# A helical minibinder for a Clostridium sigma subunit

Our target was a Sigma70/sigma32-type sigma subunit of DNA-directed RNA polymerase from Clostridium, possibly just one domain of it. The site was a lysine-rich surface of helices and a loop, with exposed tyrosines among the charges.

The target sequence: MEDNNFKKTEYTLYNYKSLDTKIKNIDIDIDNLENDITVNAISYEERSSPTNAFSSTVENEVIKREEKIADKIQALKSKRKYNLNLKTKIDGALEQLTSDEFKLVELRYFSKDKKTWVEIGLNLGFDKDYCTKLRNKIIDKLSDLIYP

The starting binder, 73 residues long: QEQEELEEEYEEMAFMFMDAMDAFEDLMDDFLELNGGGNVSPDARLFFEAVQDLMWEEFDELMEEAEEVEEEQ

Here is the predicted structure of the unmutated complex.
Amino acid sequence: MEDNNFKKTEYTLYNYKSLDTKIKNIDIDIDNLENDITVNAISYEERSSPTNAFSSTVENEVIKREEKIADKIQALKSKRKYNLNLKTKIDGALEQLTSDEFKLVELRYFSKDKKTWVEIGLNLGFDKDYCTKLRNKIIDKLSDLIYP
Amino acid sequence: QEQEELEEEYEEMAFMFMDAMDAFEDLMDDFLELNGGGNVSPDARLFFEAVQDLMWEEFDELMEEAEEVEEEQ
């Protein structure tokens, strides 16, 4: 396995716990932008209509603004899908781990208080050197599953 | 475009930090092996563990900064 894929997998695991929050924040941003479109559409309809020539100019500016907001919403939906797909790939890969392997990943990558290899060894009842060799095997396995 | 470049820069810094942490753990293991595997002074062991703790704190700060960059787009 190339070093970049190994490091990429470790980086992804360090960020795994933030994915749910990131997706939730994207949903909030989408909702805010969708509400902005609705409010502006209502405000436009409630205003008195000027002449047809002037109204046509105002309608063009409203359409351009709505297109920019719709583009932002679409970009956020694409980002949301990317993060959700990544989370799904990680979750599926994690299901392939043994109980001890998953605990190692929890202690090293998912814990808010990151554990050293000595501390992980004490928790799992393994020698420190065995823990680092096991980590390498886990990351190789996860890398093949997440980044085929 | 500038957002994607900044995210890549933080990713590369994170990779460099992970390499540095791996190298330090290897150095510590080599030092302990050369000094008889169990005769290392308690002060030396505490020093290596304290350095590892500081490296983890810096890595955590880098990851928090990387997350803030992604959220500010």

The binder's first helix lay against the target's Lys7, Lys8 and Tyr11 and reached toward Arg108, Trp117 and Lys128. Its second ran past Tyr14, Lys22 and Lys114. All structures and binding effects here were computed, not measured, and may be mistaken. Each variant was built on the best design so far, the baseline, and compared with it.

## D29N

We began in the binder's first helix, where Asp29 formed a salt bridge with the target's Lys128. With D29N, predicted affinity increased, making this the baseline. The neutral asparagine still rested against Lys128, and the binder's Asp22 gained a salt bridge with the target's Arg135. That distant pairing may have helped, since the local contacts did not explain the gain.

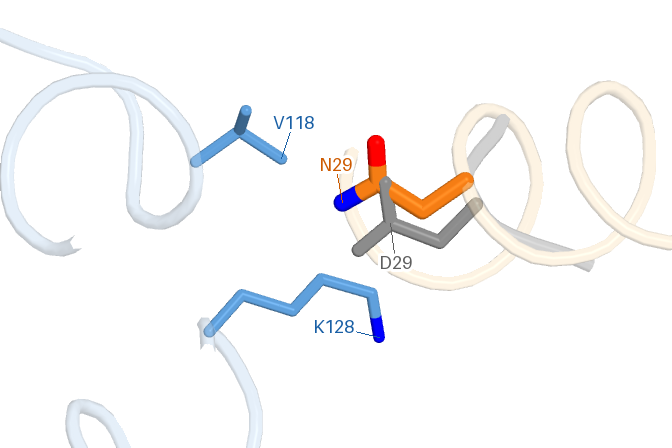
D29N by the target's Val118 and Lys128, with the old binder laid onto the new pose, the old side chain gray, the new one orange and target residues blue. Dashes in these pictures mark polar contacts in a single prediction; the text goes by what most predictions agree on, which may be fewer bonds.

## E25Q and E33R

The binder's Glu25 paired with the target's Arg108, lay against Thr116 and Trp117, and hydrogen-bonded to the Trp117 backbone. The binder's Glu33 paired with Lys128. Mutating both brought a large decrease in predicted affinity, and no reliable pose emerged. Removing two negative charges and adding a positive one probably suited this basic patch poorly.

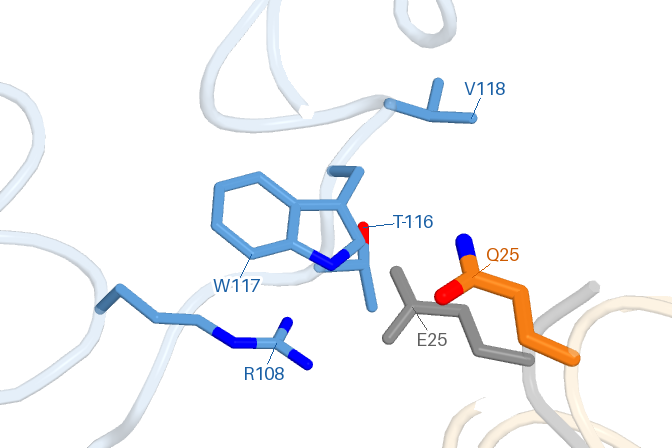
E25Q laid onto the earlier design's pose, by the target's Arg108, Thr116, Trp117 and Val118.

## E11D and E25L

Next, the binder's Glu11, salt-bridged to the target's Lys8, was shortened, while Glu25, the partner of Arg108 and Trp117, became leucine. Predicted affinity decreased sharply, leaving the binder's placement uncertain. Leucine can supply neither a charge nor a side-chain hydrogen bond, a plausible cause, though E11D may have contributed.

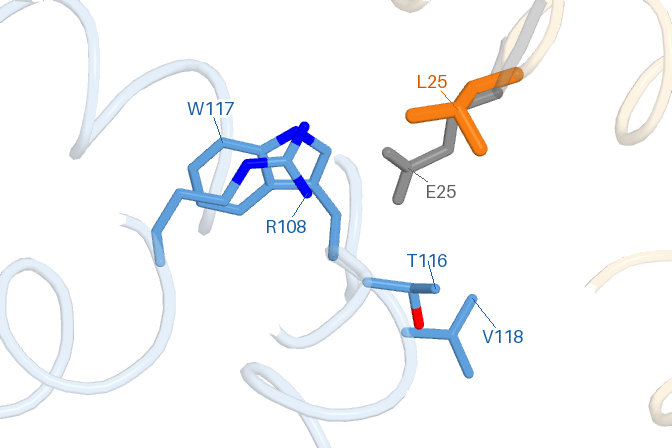
E25L laid onto the earlier design's pose, near the target's Arg108, Thr116, Trp117 and Val118.

## F15M and E70D

The binder's Phe15 nestled against the target's Lys7, Lys8 and Tyr11. In the second helix, Glu70 paired with the target's Lys22 and made a backbone hydrogen bond to Lys79. This variant decreased predicted affinity and had no dependable pose. Methionine is hydrophobic but lacks a flat ring, and aspartate has less reach than glutamate, so either could have mattered.

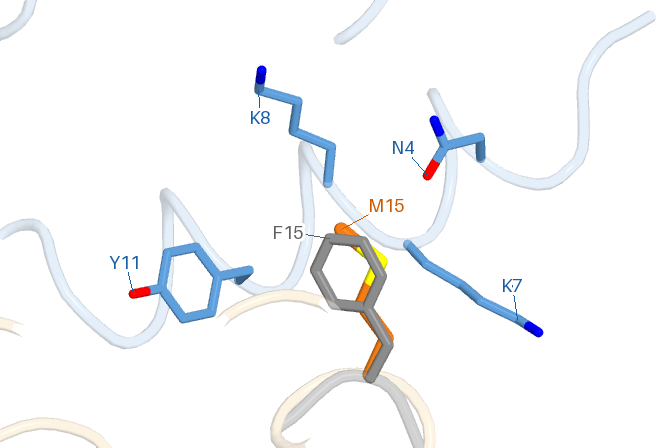
F15M with the target's Asn4, Lys7, Lys8 and Tyr11.

## F15Q and F59I

Here two binder rings were replaced: Phe15, beside the target's Lys7, Lys8 and Tyr11, and Phe59, which leaned on Tyr14. The decrease in predicted affinity was large, and the complex could not be modelled with confidence. A polar amide and a branched aliphatic group were probably poor substitutes for rings against these tyrosines.

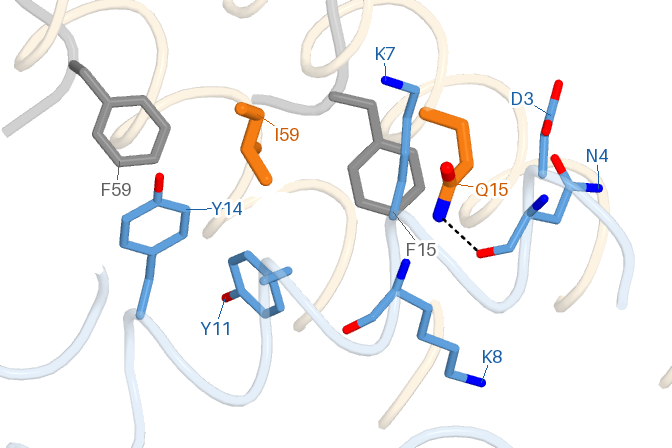
F15Q and F59I with the target's Asp3, Asn4, Lys7, Lys8, Tyr11 and Tyr14.

## Q52F and A66H

In the binder's second helix, Gln52 only grazed the target's Thr116, and Ala66 hardly reached Tyr11. Together, these mutations increased predicted affinity, and both were carried forward.

Phe52 settled against Thr116, while His66 both contacted Tyr11 and hydrogen-bonded to it. The binder's Phe59 now reached Tyr11 too, and Met63 gained contact with Tyr14 and Asn15, although the Asp22 bridge to Arg135 disappeared. The rings likely filled underused space, but their shares could not be separated.

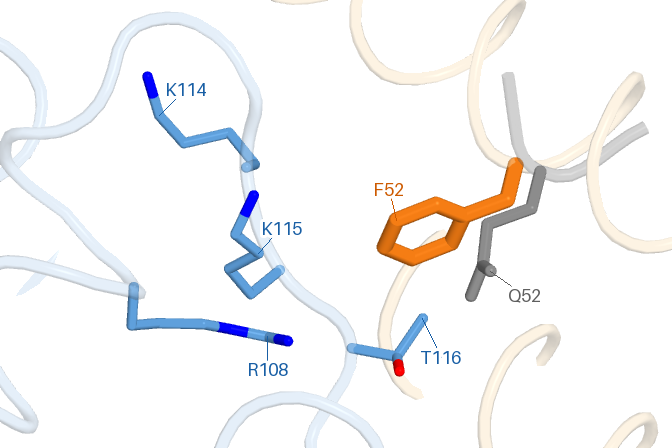
Q52F by the target's Arg108, Lys114, Lys115 and Thr116.

## M63Y

The binder's Met63 now lay across the target's Tyr11, Tyr14 and Asn15. Tyrosine in its place greatly decreased predicted affinity.

The new ring merely brushed Asn15, Ser18 and Lys22, and the binder's Phe59 and His66 both lost their contact with Tyr11. Elsewhere, the binder's Tyr10 met the target's Tyr11 and Glu70 paired with Lys79, but Glu49 approached the like-charged Glu119 of the target. A flexible methionine apparently fitted where a bulky ring disturbed its neighbours.

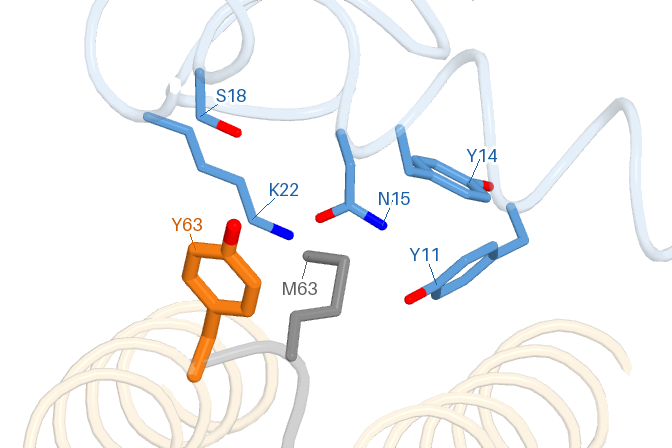
M63Y among the target's Tyr11, Tyr14, Asn15, Ser18 and Lys22.

## F15E and E25N

This variant put an acid at the binder's Phe15, next to the target's Lys7, Lys8 and Tyr11, and a short amide at Glu25, which engaged Arg108, Thr116 and Trp117. Predicted affinity decreased steeply, with no trustworthy pose. Any attraction between the new glutamate and the lysines seemingly could not offset losing both the ring and the Arg108 bridge.

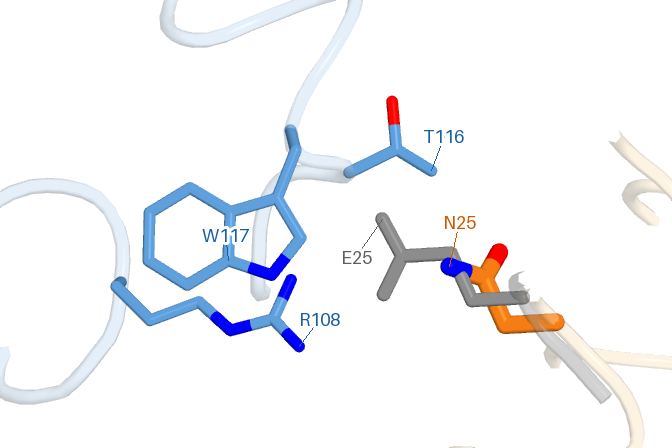
E25N laid onto the earlier design's pose, by the target's Arg108, Thr116 and Trp117.

## E11D and E67G

In this baseline, the binder's Glu11 only skimmed the target's Lys8, and Glu67 was similarly marginal at Lys22. Changing them produced a large decrease in predicted affinity. Asp11 lightly touched Lys8 and Tyr11, Gly67 held no steady contact, and the binder's Met63 lost Tyr14. These modest shifts did not fully explain the result, though glycine may have destabilized the helix.

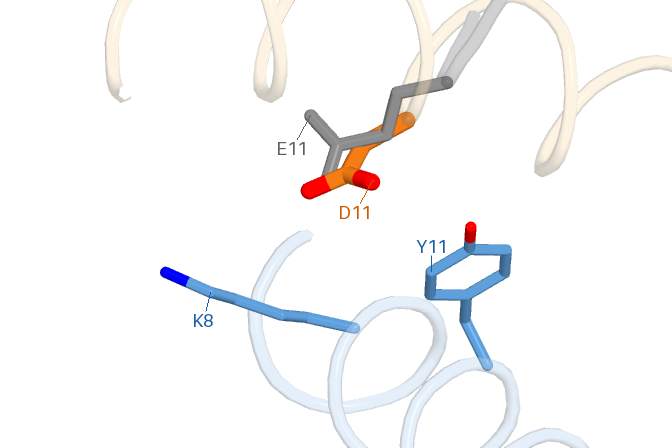
E11D near the target's Lys8 and Tyr11.

## M18Y and M63Y

Both of these binder methionines touched the target's Tyr11 and Tyr14, with Met18 also meeting Lys7 and Glu10, and Met63 meeting Asn15. With tyrosines at both positions, predicted affinity decreased heavily and the pose was unresolved. Crowding was a possible cause, but M63Y had been very costly alone, so this said little about M18Y.

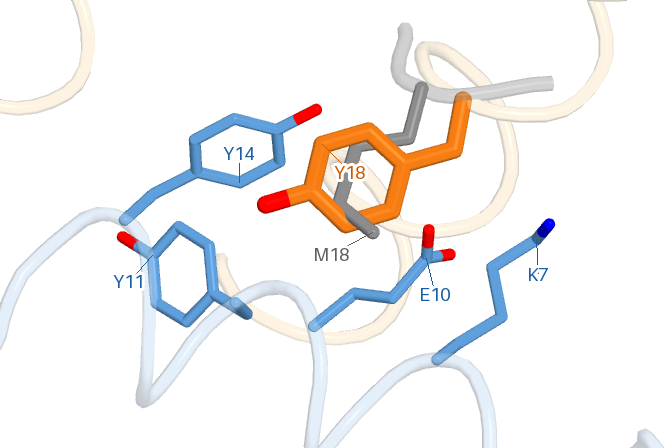
M18Y laid onto the earlier design's pose, among the target's Lys7, Glu10, Tyr11 and Tyr14.

## A14V and M18L

The binder's Ala14 sat against the target's Tyr11, and Met18 stretched across Lys7, Glu10, Tyr11 and Tyr14. A large decrease in predicted affinity followed these two mutations, and no convincing pose was found. Both preserved hydrophobicity but introduced branching, which suggested that shape mattered at one or both positions.

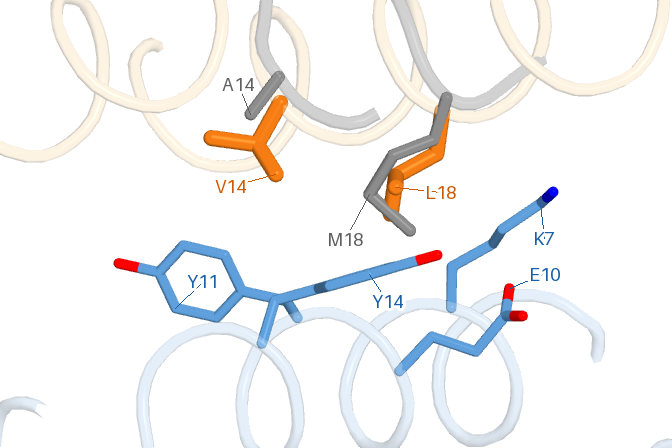
M18L and A14V with the target's Lys7, Glu10, Tyr11 and Tyr14.

## F15A

Now the binder's Phe15 was changed alone, removing the ring that met the target's Lys7, Lys8 and Tyr11. Predicted affinity decreased greatly, and the binder could not be placed reliably. This isolated the position's importance. The ring probably covered the tyrosine and the lysines' hydrocarbon stems, as a methyl group cannot.

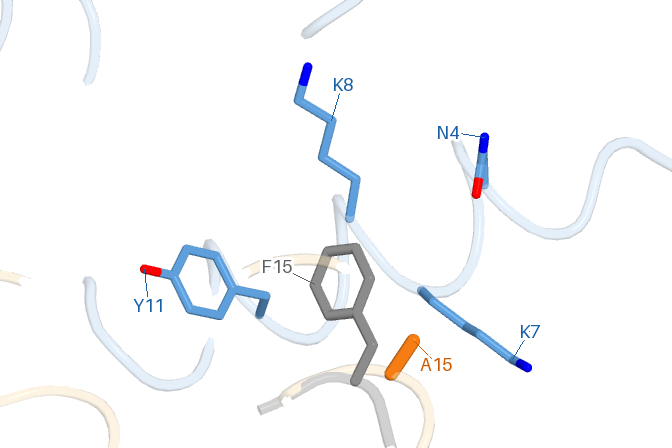
F15A by the target's Asn4, Lys7, Lys8 and Tyr11.

## E25F and F59A

The binder's Glu25 bridged to the target's Arg108 and bonded to the Trp117 backbone, while Phe59 spanned Tyr11 and Tyr14. Replacing them decreased predicted affinity by a wide margin, without a credible pose. The variant likely lost both a polar anchor and hydrophobic cover, and the added ring did not compensate.

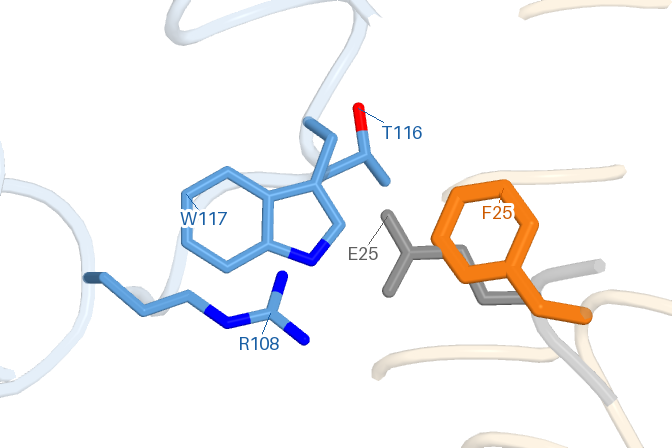
E25F laid onto the earlier design's pose, near the target's Arg108, Thr116 and Trp117.

## F15N and F59V

Smaller residues replaced the binder's Phe15, which contacted the target's Lys7, Lys8 and Tyr11, and Phe59, which contacted Tyr11 and Tyr14. The result was a sharp decrease in predicted affinity and an uncertain pose. Lost aromatic surface was the likely reason, although the Phe15 mutation alone might have sufficed.

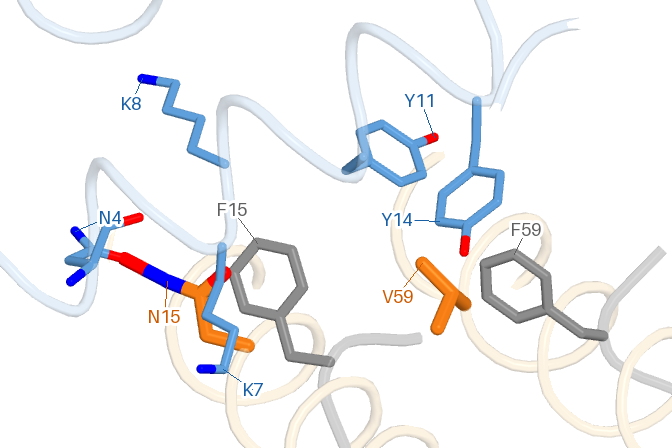
F15N and F59V with the target's Asn4, Lys7, Lys8, Tyr11 and Tyr14.

## E33D and D60E

These mutations altered length while keeping charge. The binder's Glu33 paired with the target's Lys128, and Asp60 by now had no lasting target contact. Predicted affinity increased, and this became the baseline. Yet Asp33 only grazed Lys128, Glu60 only grazed Lys112, and the binder's Met63 lost its contact with Asn15. The contacts offered no clear explanation.

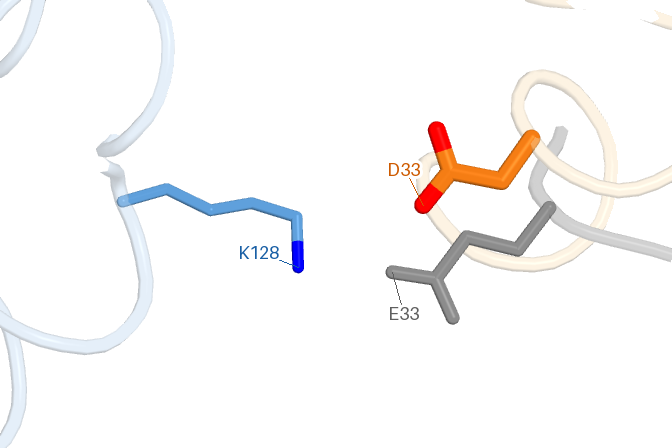
E33D beside the target's Lys128.

## W56D and E67Q

The binder's Trp56 rested against the target's Tyr14 and Lys114, and Glu67 lay along Lys22. This pair increased predicted affinity, so both mutations joined the baseline.

Asp56 stayed against Lys114 and hydrogen-bonded to its backbone. Gln67 hydrogen-bonded to the target's Asn15 and Ser18, and the binder's Glu60 gained a salt bridge with Lys17. Well-placed polar groups apparently outweighed the lost tryptophan surface, though neither mutation was tried alone.

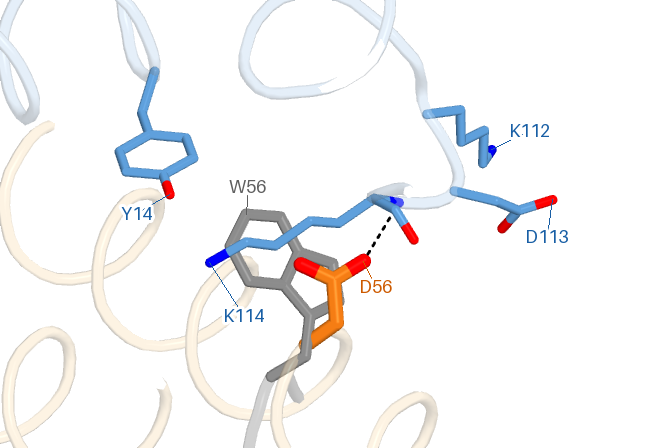
W56D with the target's Tyr14, Lys112, Asp113 and Lys114.

## M13Q and N35Q

Neither Met13 nor Asn35, both in the binder's first helix, touched the target consistently. With glutamine at each, predicted affinity decreased substantially.

The glutamines made no steady contacts either. The binder's Glu11 gained contacts with Lys8 and Tyr11, but Phe59 lost Tyr11, Met63 lost Tyr14, and Glu60 lost Lys17. Asp56 also came near the target's like-charged Asp113. The effect was presumably indirect, perhaps a shift in how the helices sat.

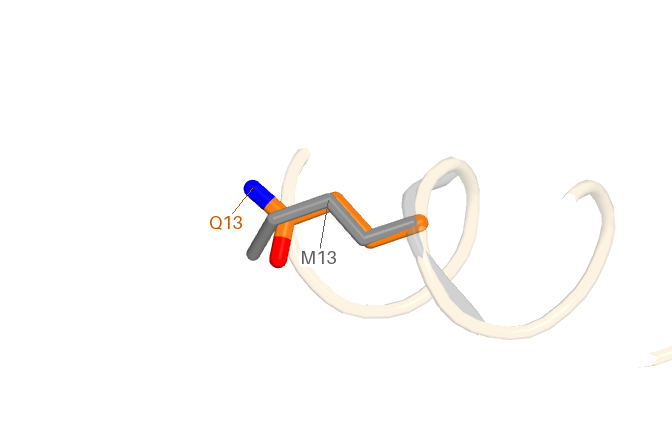
M13Q, with no target residue close enough to be drawn.

## The best design and what this target wants

The best design carried D29N, E33D, Q52F, W56D, D60E, A66H and E67Q. Its predicted affinity was far higher than that of the start, and its interface was modelled with confidence.

Its sequence: QEQEELEEEYEEMAFMFMDAMDAFEDLMNDFLDLNGGGNVSPDARLFFEAVFDLMDEEFEELMEEHQEVEEEQ

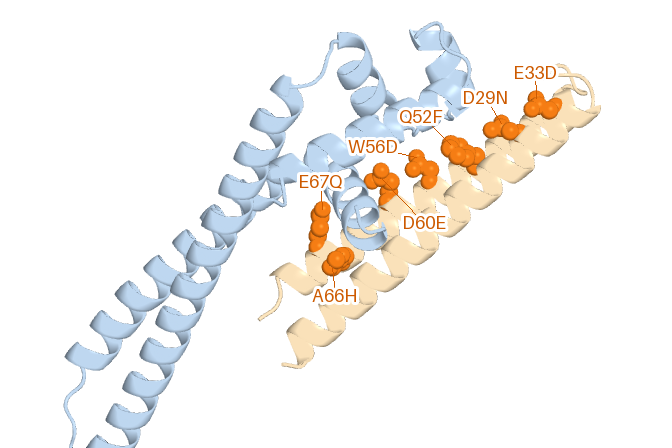
The final complex, with the target pale blue, the binder pale orange and side chains that differ from the start as orange spheres.

The predictions favored a closely fitted hydrophobic centre over the target's Tyr11 and Tyr14, supplied by the binder's small Ala14, flexible Met18 and Met63, and aromatic Phe15 and Phe59. The evidence was clearest for Phe15 and Met63, each mutated alone.

Around that centre, they favored binder acids facing target bases: Asp19 at Lys7, Glu60 at Lys17, Glu70 at Lys22, and Asp22 and Glu25 at Arg108. Every variant lacking Glu25 fared far worse, though each carried another mutation. Neutral Asn29 was preferred at Lys128. The favored design also placed Phe52 against the target's Lys114–Thr116 stretch and offered hydrogen bonds from Asp56 to the Lys114 backbone, His66 to Tyr11, and Gln67 to Asn15 and Ser18.

The predictions argued against removing the binder's Phe15 ring or putting tyrosine at position 63. More tentatively, they disfavored losing the acid at 25, shrinking 59, branching at 14 or 18, and glycine at 67. Even residues with no target contact could not be assumed free to change.